# Designing a minibinder for a phage tail assembly chaperone

A surface that mixes oily and polar side chains poses a chemical problem: a binder must cover the nonpolar atoms without stranding polar ones away from water. The site studied here, on phage tail assembly chaperone G from Vagococcus salmoninarum, set phenylalanines, isoleucines and methionines among glutamates and glutamines. All structures and binding effects below were computed, and none was measured.

Target sequence: MSKIKEFKLELFDEKTEGVETITVHKFVSTGDLYETIEVAERFENPELTFKEQIDTAMGVITSVFGGQKTSDGKKVDAKLIKERLSSEDFMTVAQEIIMIKTGQDPNWTPPVAN

Starting binder: RRRRRRRRLRRRYRRYREQTSEFIDAVEEELRGIDDSDEEKRAKARALLAFLKFELKYYEFKISLAEDD

This is the structural model for those sequences.
């Protein structure tokens, strides 16, 4: 498998009513492995509130897409993702990032939109 | 129209919950087959499993919201 992985994020723009896909090609490093383990430990922490767990999932997304630019020149960060990422896609995007960083087959059958 | 949209969303999140549960089962089976000495491969599988269990909880929450209305 190539060590450089492809990550995709679809953002909605209410003004154009269109979807923009941001693509990141990223070397998945040993640092990414340590980061993913820390994320897993947070999800298993019984002291975290549900909101803190959702915020942890947001961190998964920003770990890949943070700092990227949209076609209208906005920096991708948690605020922009809250504004432009469909709530129906949020967990799916985070799941795909975790799958890629852990070496799982991206072609297993994730939830399919009809 | 609101009631119909809520039923559609509820069916969608129930489908996601079922798919996530199947994925959890698959990853748990994979983890059982990984050599205990292969710490990196086991850590990766455990991390994915932890996220999937949270994702399942998330979908159960979304279903609960749809049922309360």
């Amino acid at each position: 498998m190539s060590k450089i992985k492809e990550f995709k994020l679809e953002l909605f723009d209410e003004k154009t009513e269109g979807v923009e896909t941001i693509t990141v090609h990223k070397f998945v490093s040993t640092g990414d492995l340590y980061e993913t383990i820390e994320v897993a430990e947070r999800f298993e922490n019984p002291e975290l509130t549900f909101k803190e767990q959702i915020d942890t999932a947001m961190g998964v997304i920003t770990s890949v897409f943070g700092g990227q630019k949209t076609s209208d020149g906005k920096k991708v960060d948690a605020k922009l993702i809250k504004e432009r990422l469909s709530s129906e896609d949020f967990m799916t995007v985070a799941q795909e990032i975790i799958m890629i960083k852990t070496g799982q087959d991206p072609n297993w059958t994730p939830p399919v939109a009809n | 129209r609101r009631r119909r949209r809520r039923r559609r969303l509820r069916r969608r999140y129930r489908r996601y919950r079922e798919q996530t549960s199947e994925f959890i089962d698959a990853v748990e089976e994979e983890l059982r087959g990984i050599d205990d000495s292969d710490e990196e491969k086991r850590a990766k599988a455990r991390a994915l499993l932890a996220f999937l269990k949270f994702e399942l909880k998330y979908y159960e929450f979304k279903i609960s919201l749809a049922e309360d209305d």

The 69-residue binder met the site with two helices. The second laid F51, F54 and Y58 against nonpolar target residues, while the first reached target E88 and the loop around target W108. Each variant was made from the best design so far, called the incumbent, and compared with it. Substitutions always refer to the binder.

## Variant 1

F23->L with F51->Y came out ahead in the prediction and became the incumbent. Y51 kept the old ring's contacts with target F43, A94, Q95 and I98, and added contact with target M91, including a hydrogen bond to its backbone. The smaller L23 left target Q95 but still touched M99 and W108. The new bond was a plausible source of the gain, although neither substitution was tested alone.

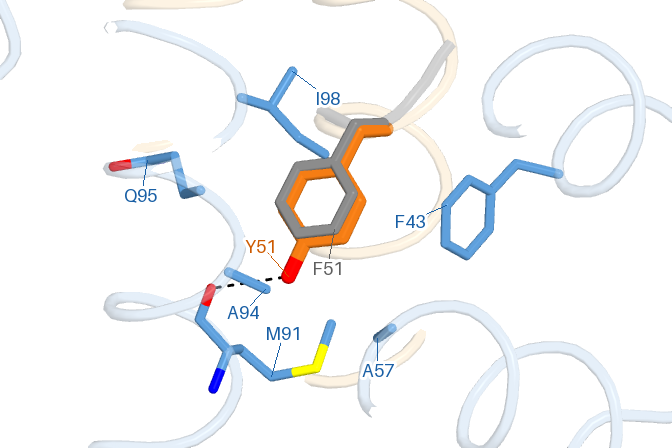
F51->Y is shown near target F43, M91, A94, Q95 and I98, with the old side chain gray, the new one orange and target residues blue. Throughout, dashed lines are the polar contacts of just the one model drawn; the discussion ignores those that don't recur across predictions.

## Variant 2

Y16->K, E22->R and A66->L were together expected to enhance affinity, and all were carried forward. On the first helix, Y16 had only grazed target E88, whereas K16 lay against it and hydrogen-bonded to its backbone. A positive side chain plausibly suited this acidic spot. R22 touched target P110 as E22 had, and position 66 made no lasting contact.

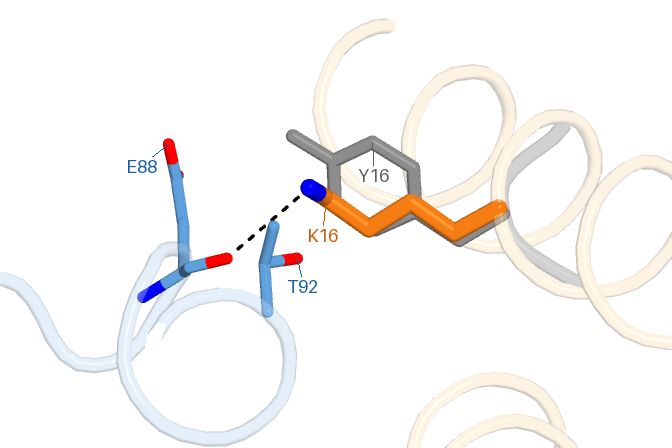
Y16->K is shown with target E88 and T92.

## Variant 3

K44->R, Y51->F and E55->S were computed to be about neutral, so the incumbent stayed. F51 kept its nonpolar contacts but lacked the hydroxyl that had bonded to target M91. S55 formed a hydrogen bond to target Q95, and R44 still met target L33 and T102. Binder K16 switched its hydrogen bond from target E88 to T92. Gains and losses may have cancelled.

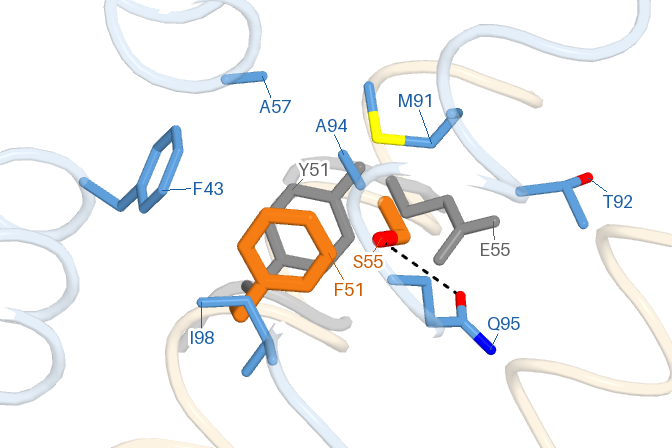
Y51->F and E55->S are shown with target F43, M91, A94, Q95 and I98.

## Variant 4

T20->I, E55->L and K57->R came out far behind in the prediction. I20 stayed clear of the target, L55 retained target M91 and Q95 as neighbors, and R57 gained contact with target F50 and a hydrogen bond to Q53. Elsewhere, binder L9 lost target E88, K16 lost its backbone bond, and Y51 lost close contact with target M91. Those indirect losses may have outweighed the local gains.

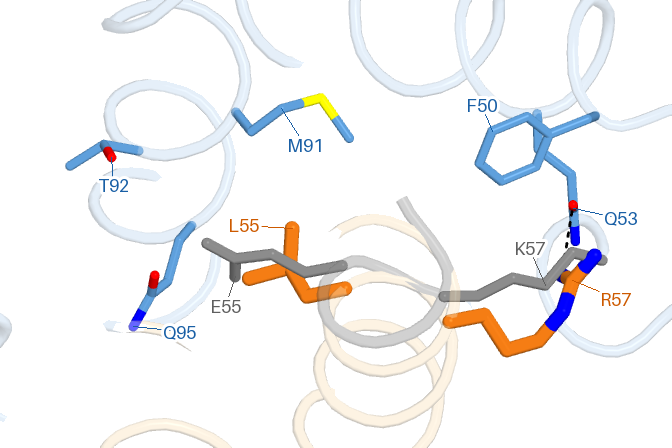
E55->L and K57->R are shown with target F50, Q53, M91 and Q95.

## Variant 5

The combination K16->Q, A50->K and F54->Y was expected to reduce affinity sharply. The complex could not be modelled reliably, so the new contacts were unknown. In the incumbent, A50 sat against target A40 and E44, and F54 lay among target F43, F50, Q53, I54 and M91. Added bulk or polarity there could have hurt, as could removing the charge beside target E88.

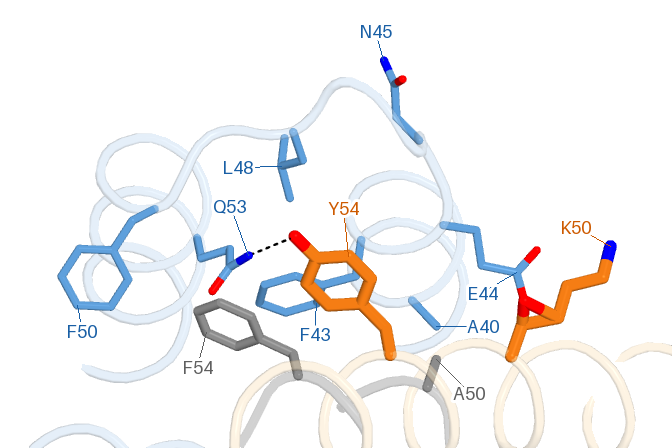
F54->Y and A50->K are shown with target A40, F43, E44, F50 and Q53.

## Variant 6

A43->I, A47->H and A50->D, all on the second helix, were computed to be strongly unfavorable. I43 touched target I37 more fully, and H47 reached target V39 and I98 while hydrogen-bonding to the backbone of target T36 and A40. However, D50 placed a negative charge beside target E44. Repulsion, or crowding where small alanines had been, may have overwhelmed the extra contacts.

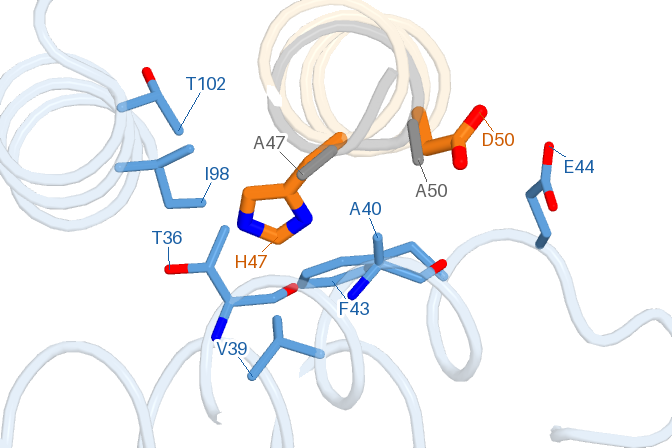
A47->H and A50->D are shown with target T36, V39, A40, E44 and I98.

## Variant 7

With A26->V, A50->V and Y58->F, the design fell far behind in the prediction. V26 kept target W108 but lost P110. V50 still met target A40 and E44, and F58 still met target F50, I54 and M91. Such similar contacts explained little, though branched valine fits helices less well than alanine and needs more room.

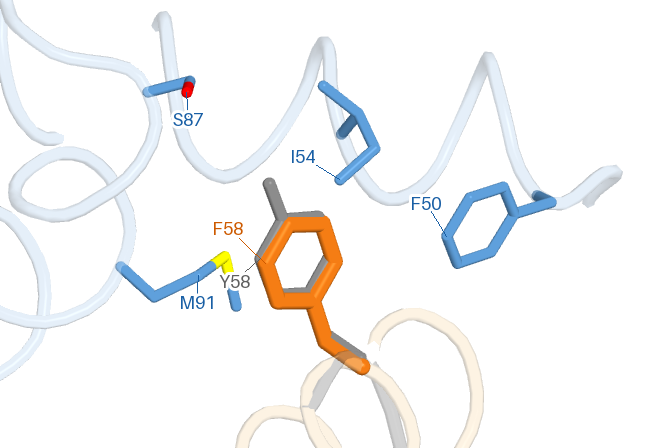
Y58->F is shown with target F50, I54, S87 and M91.

## Variant 8

A large reduction in affinity was expected from L48->F, F54->L and E55->Y. No trustworthy binding geometry emerged. Previously, L48 had touched target I98, M99 and Q104, and E55 had touched target M91 and Q95. Enlarging both while removing the central ring at 54 may have spoiled the fit, but no single cause could be assigned.

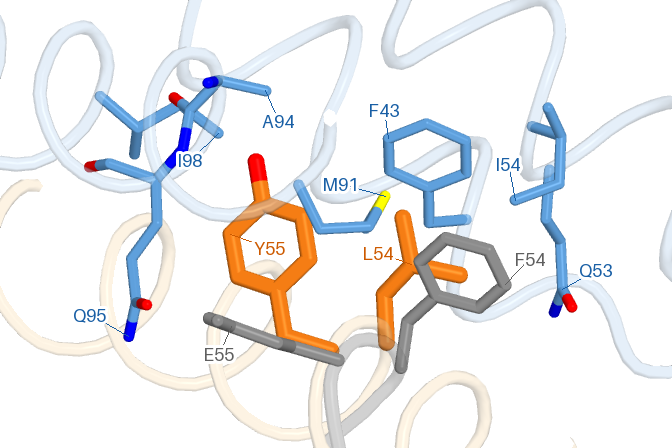
F54->L and E55->Y are shown with target F43, I54, M91 and Q95.

## Variant 9

A50->Q with F54->W was computed to be highly unfavorable. Both gained hydrogen bonds, Q50 to target E44 and W54 to target Q53. Yet the larger ring lost target F50, I54 and M91, which phenylalanine had covered. Exposed hydrogen bonds compete with water and probably could not repay that loss of nonpolar contact.

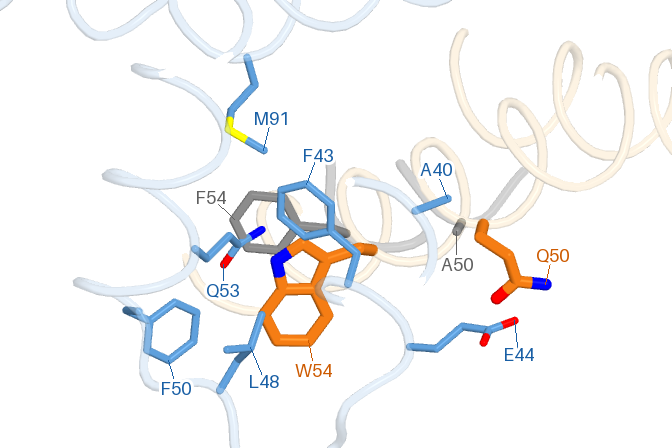
F54->W and A50->Q are shown with target F43, E44, F50, Q53 and M91.

## Variant 10

K44->R and E55->H left the design far behind in the prediction. R44 kept the lysine's partners, and H55 added a hydrogen bond to target Q95. As in variant 4, binder L9 lost target E88, K16 lost its backbone bond, and Y51 loosened against target M91. Because R44 had appeared in neutral variant 3, histidine was the likelier cause, perhaps by shifting how the binder sat.

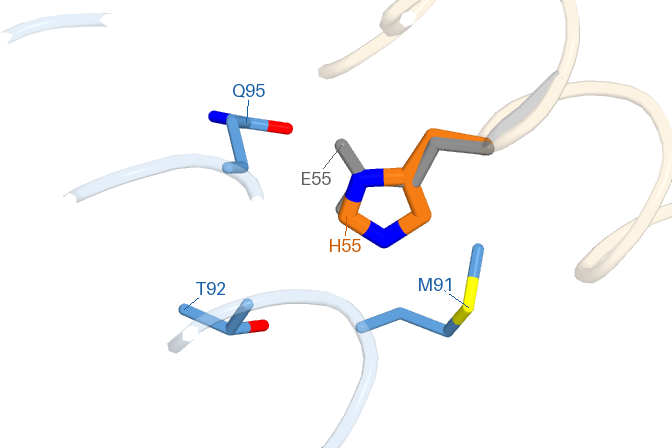
E55->H is shown with target M91, T92 and Q95.

## Variant 11

E30->Q plus Y58->F was expected to leave affinity about unchanged, and the incumbent was retained. Q30 preserved the hydrogen bond to target Q104, and F58 preserved the ring contacts with target F50, I54 and M91. The hydroxyl at 58 thus seemed dispensable here, which pointed to the valines as the problem in variant 7.

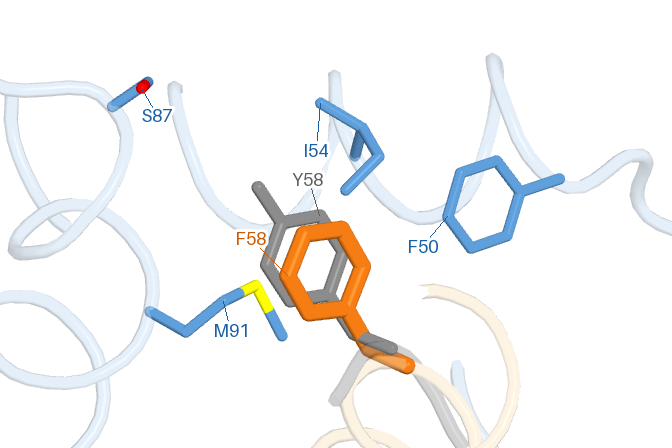
Y58->F is shown beside target F50, I54, S87 and M91.

## Variant 12

Y13->N, R22->K and L23->I came out behind in the prediction. N13 gave up faint contacts with target S87 and E88, while K22 still touched target P110. I23 kept target W108 but exchanged M99 for P110. These small shifts on the first helix did not single out a cause.

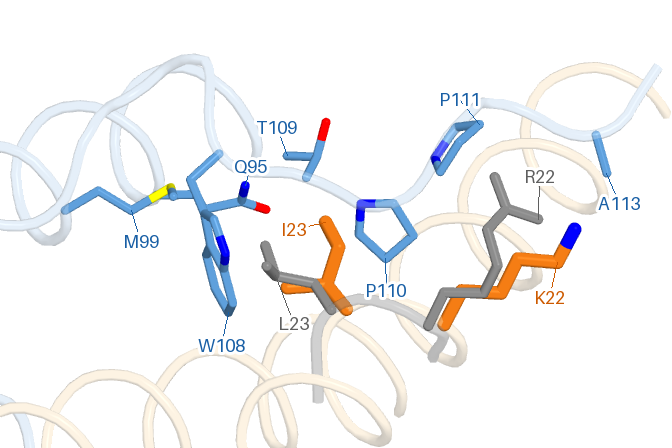
L23->I and R22->K are shown with target M99, W108 and P110.

## Variant 13

The prediction also put L23->A, A26->K and F61->L behind the incumbent. A23 no longer reached target M99, K26 lost target P110, and L61 still touched target F50. Binder E55 gained a hydrogen bond to target Q95, while E30 lost its bond to target Q104. A looser hold around the target's loop was one possible explanation.

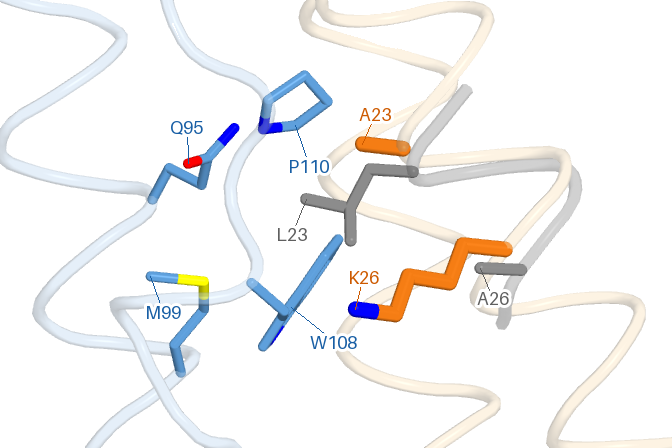
L23->A and A26->K are shown with target M99, W108 and P110.

## Variant 14

A43->E, L48->F and F54->Q were computed to be very unfavorable. The binder's placement was too uncertain to read new contacts. Glutamine replaced a ring that had occupied largely nonpolar surroundings, and glutamate replaced an alanine near target I37. Either could have been a chemical mismatch, and the effect of F48 remained unresolved.

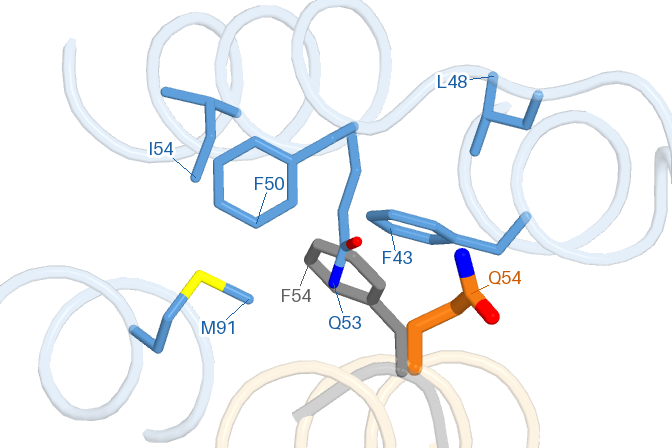
F54->Q is shown with target F43, F50, Q53, I54 and M91.

## Variant 15

Q19->R, K44->R and L48->F were expected to enhance affinity, and this variant became the incumbent. F48 exchanged target I98 for Q95 while keeping M99 and Q104. R44 added a hydrogen bond to the backbone of target T102, and R19 made no stable contact. Binder E55 gained a bond to target Q95, although L23 lost target M99 and E30 lost its bond to target Q104. In hindsight, the deficits of variants 8 and 14 probably came from the substitutions accompanying F48.

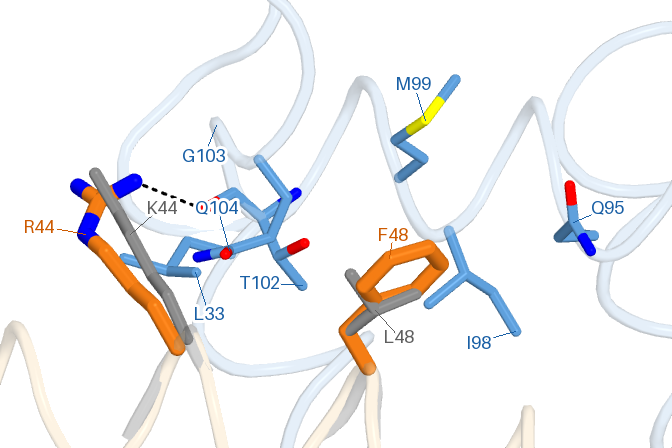
L48->F and K44->R are shown with target L33, Q95, M99, T102 and Q104.

## Variant 16

F48->L with Y58->F was computed to be unfavorable. L48 kept target M99 and Q104 but lost Q95, while F58 kept the tyrosine's partners. Binder E30 regained its bond to target Q104, evidently without making up the difference. Since F58 had been tolerated in variant 11, the result suggested that the ring at 48 was useful.

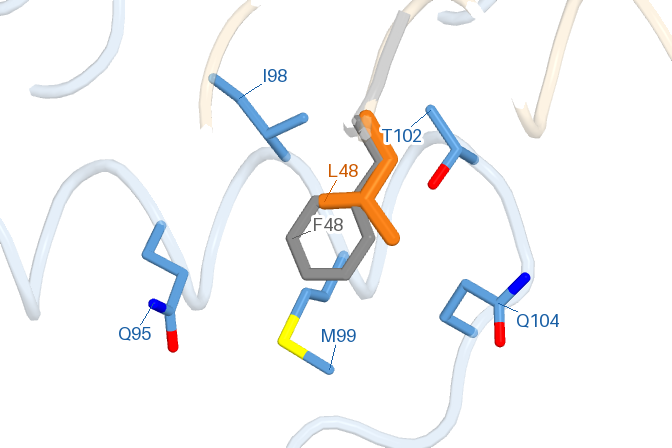
F48->L is shown with target Q95, I98, M99, T102 and Q104.

## Variant 17

L23->E, F48->L and F54->Y came out far behind in the prediction. E23 hydrogen-bonded to target Q95, but L48 lost that residue and E55 lost its bond to it. Y54 no longer touched target I54, suggesting that even an added hydroxyl disturbed the fit. The accompanying substitutions kept that inference tentative.

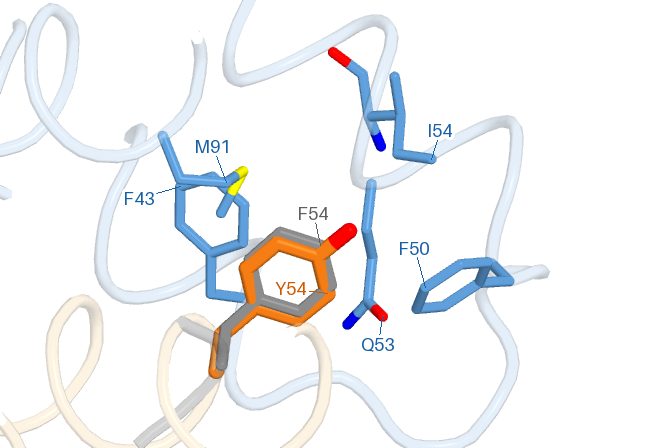
F54->Y is shown with target F43, F50, Q53, I54 and M91.

## Variant 18

F48->L, E55->A and Y59->F were expected to reduce affinity greatly. Neither L48 nor A55 reached target Q95, while F59 still touched target M91. Binder K16 left target E88 for T92, and R44 lost its backbone bond to target T102. New hydrogen bonds from the first helix apparently did not compensate, and uncovering target Q95 may have contributed to the loss.

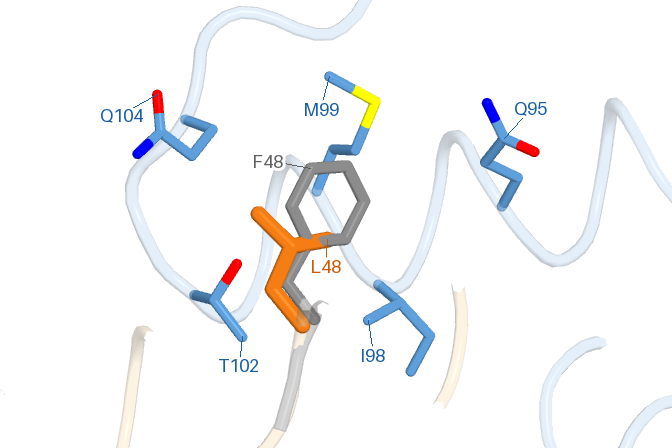
F48->L is shown among target Q95, I98, M99, T102 and Q104.

## Variant 19

K16->Y, L23->M and Y51->F were computed to be unfavorable. M23 made fuller contact with target Q95, W108 and P110, but Y16 and F51 gave up the backbone hydrogen bonds to target E88 and M91. Binder F48 also lost target Q95. The result was consistent with those bonds helping, although variant 3 had lost both without a net penalty.

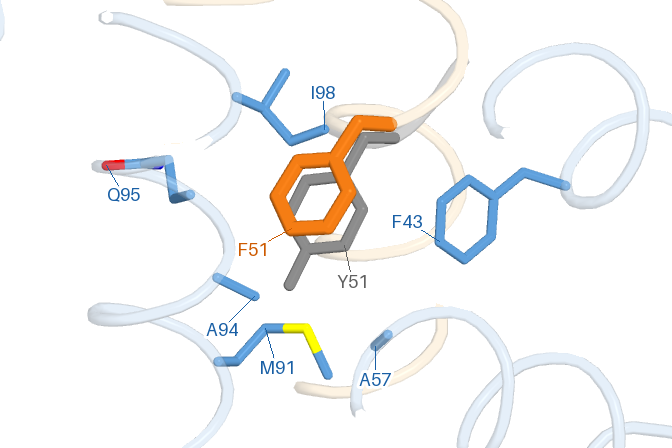
Y51->F is shown with target F43, M91, A94, Q95 and I98.

## The resulting design

Variant 15 was the best overall and came out far ahead of the start in the prediction, with a confidently modelled interface. It carried Y16->K, Q19->R, E22->R, F23->L, K44->R, L48->F, F51->Y and A66->L.

Final binder: RRRRRRRRLRRRYRRKRERTSRLIDAVEEELRGIDDSDEEKRARARAFLAYLKFELKYYEFKISLLEDD

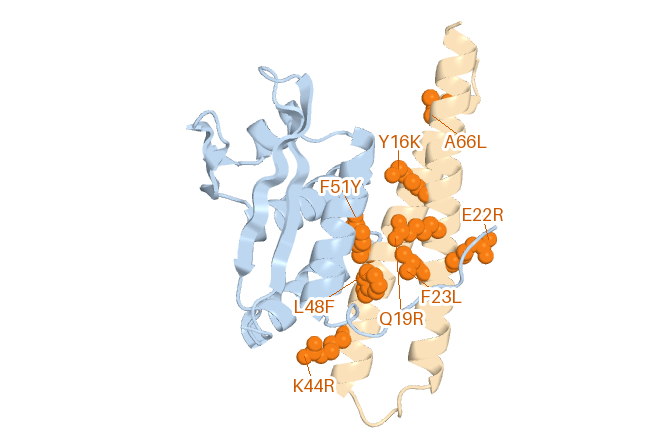
The final complex is shown with the target pale blue, the binder pale orange and side chains that differ from the start as orange spheres.

## What the target wanted from a binder

The predictions favored an aromatic face on the binder's second helix. F54 covered target F43, F50, I54 and M91, and every variant replacing it fell far behind, though always with other substitutions present. Y51 combined nonpolar contact with a bond to the backbone of target M91. F48 reached target Q95 and M99, and position 58 accepted either tyrosine or phenylalanine.

Around that face, the predictions favored polar partners: R12 and K16 at target E88, R44 at the backbone of target T102, and glutamate at 55 beside target Q95. Serine at 55 was tolerated in one combination, but variants with leucine, tyrosine, histidine or alanine there fell far behind. Leucine remained the preferred residue at 23, near the target's loop.

The predictions argued against enlarging A50, particularly with an acid facing target E44, and against trading the central nonpolar contacts for extra hydrogen bonds.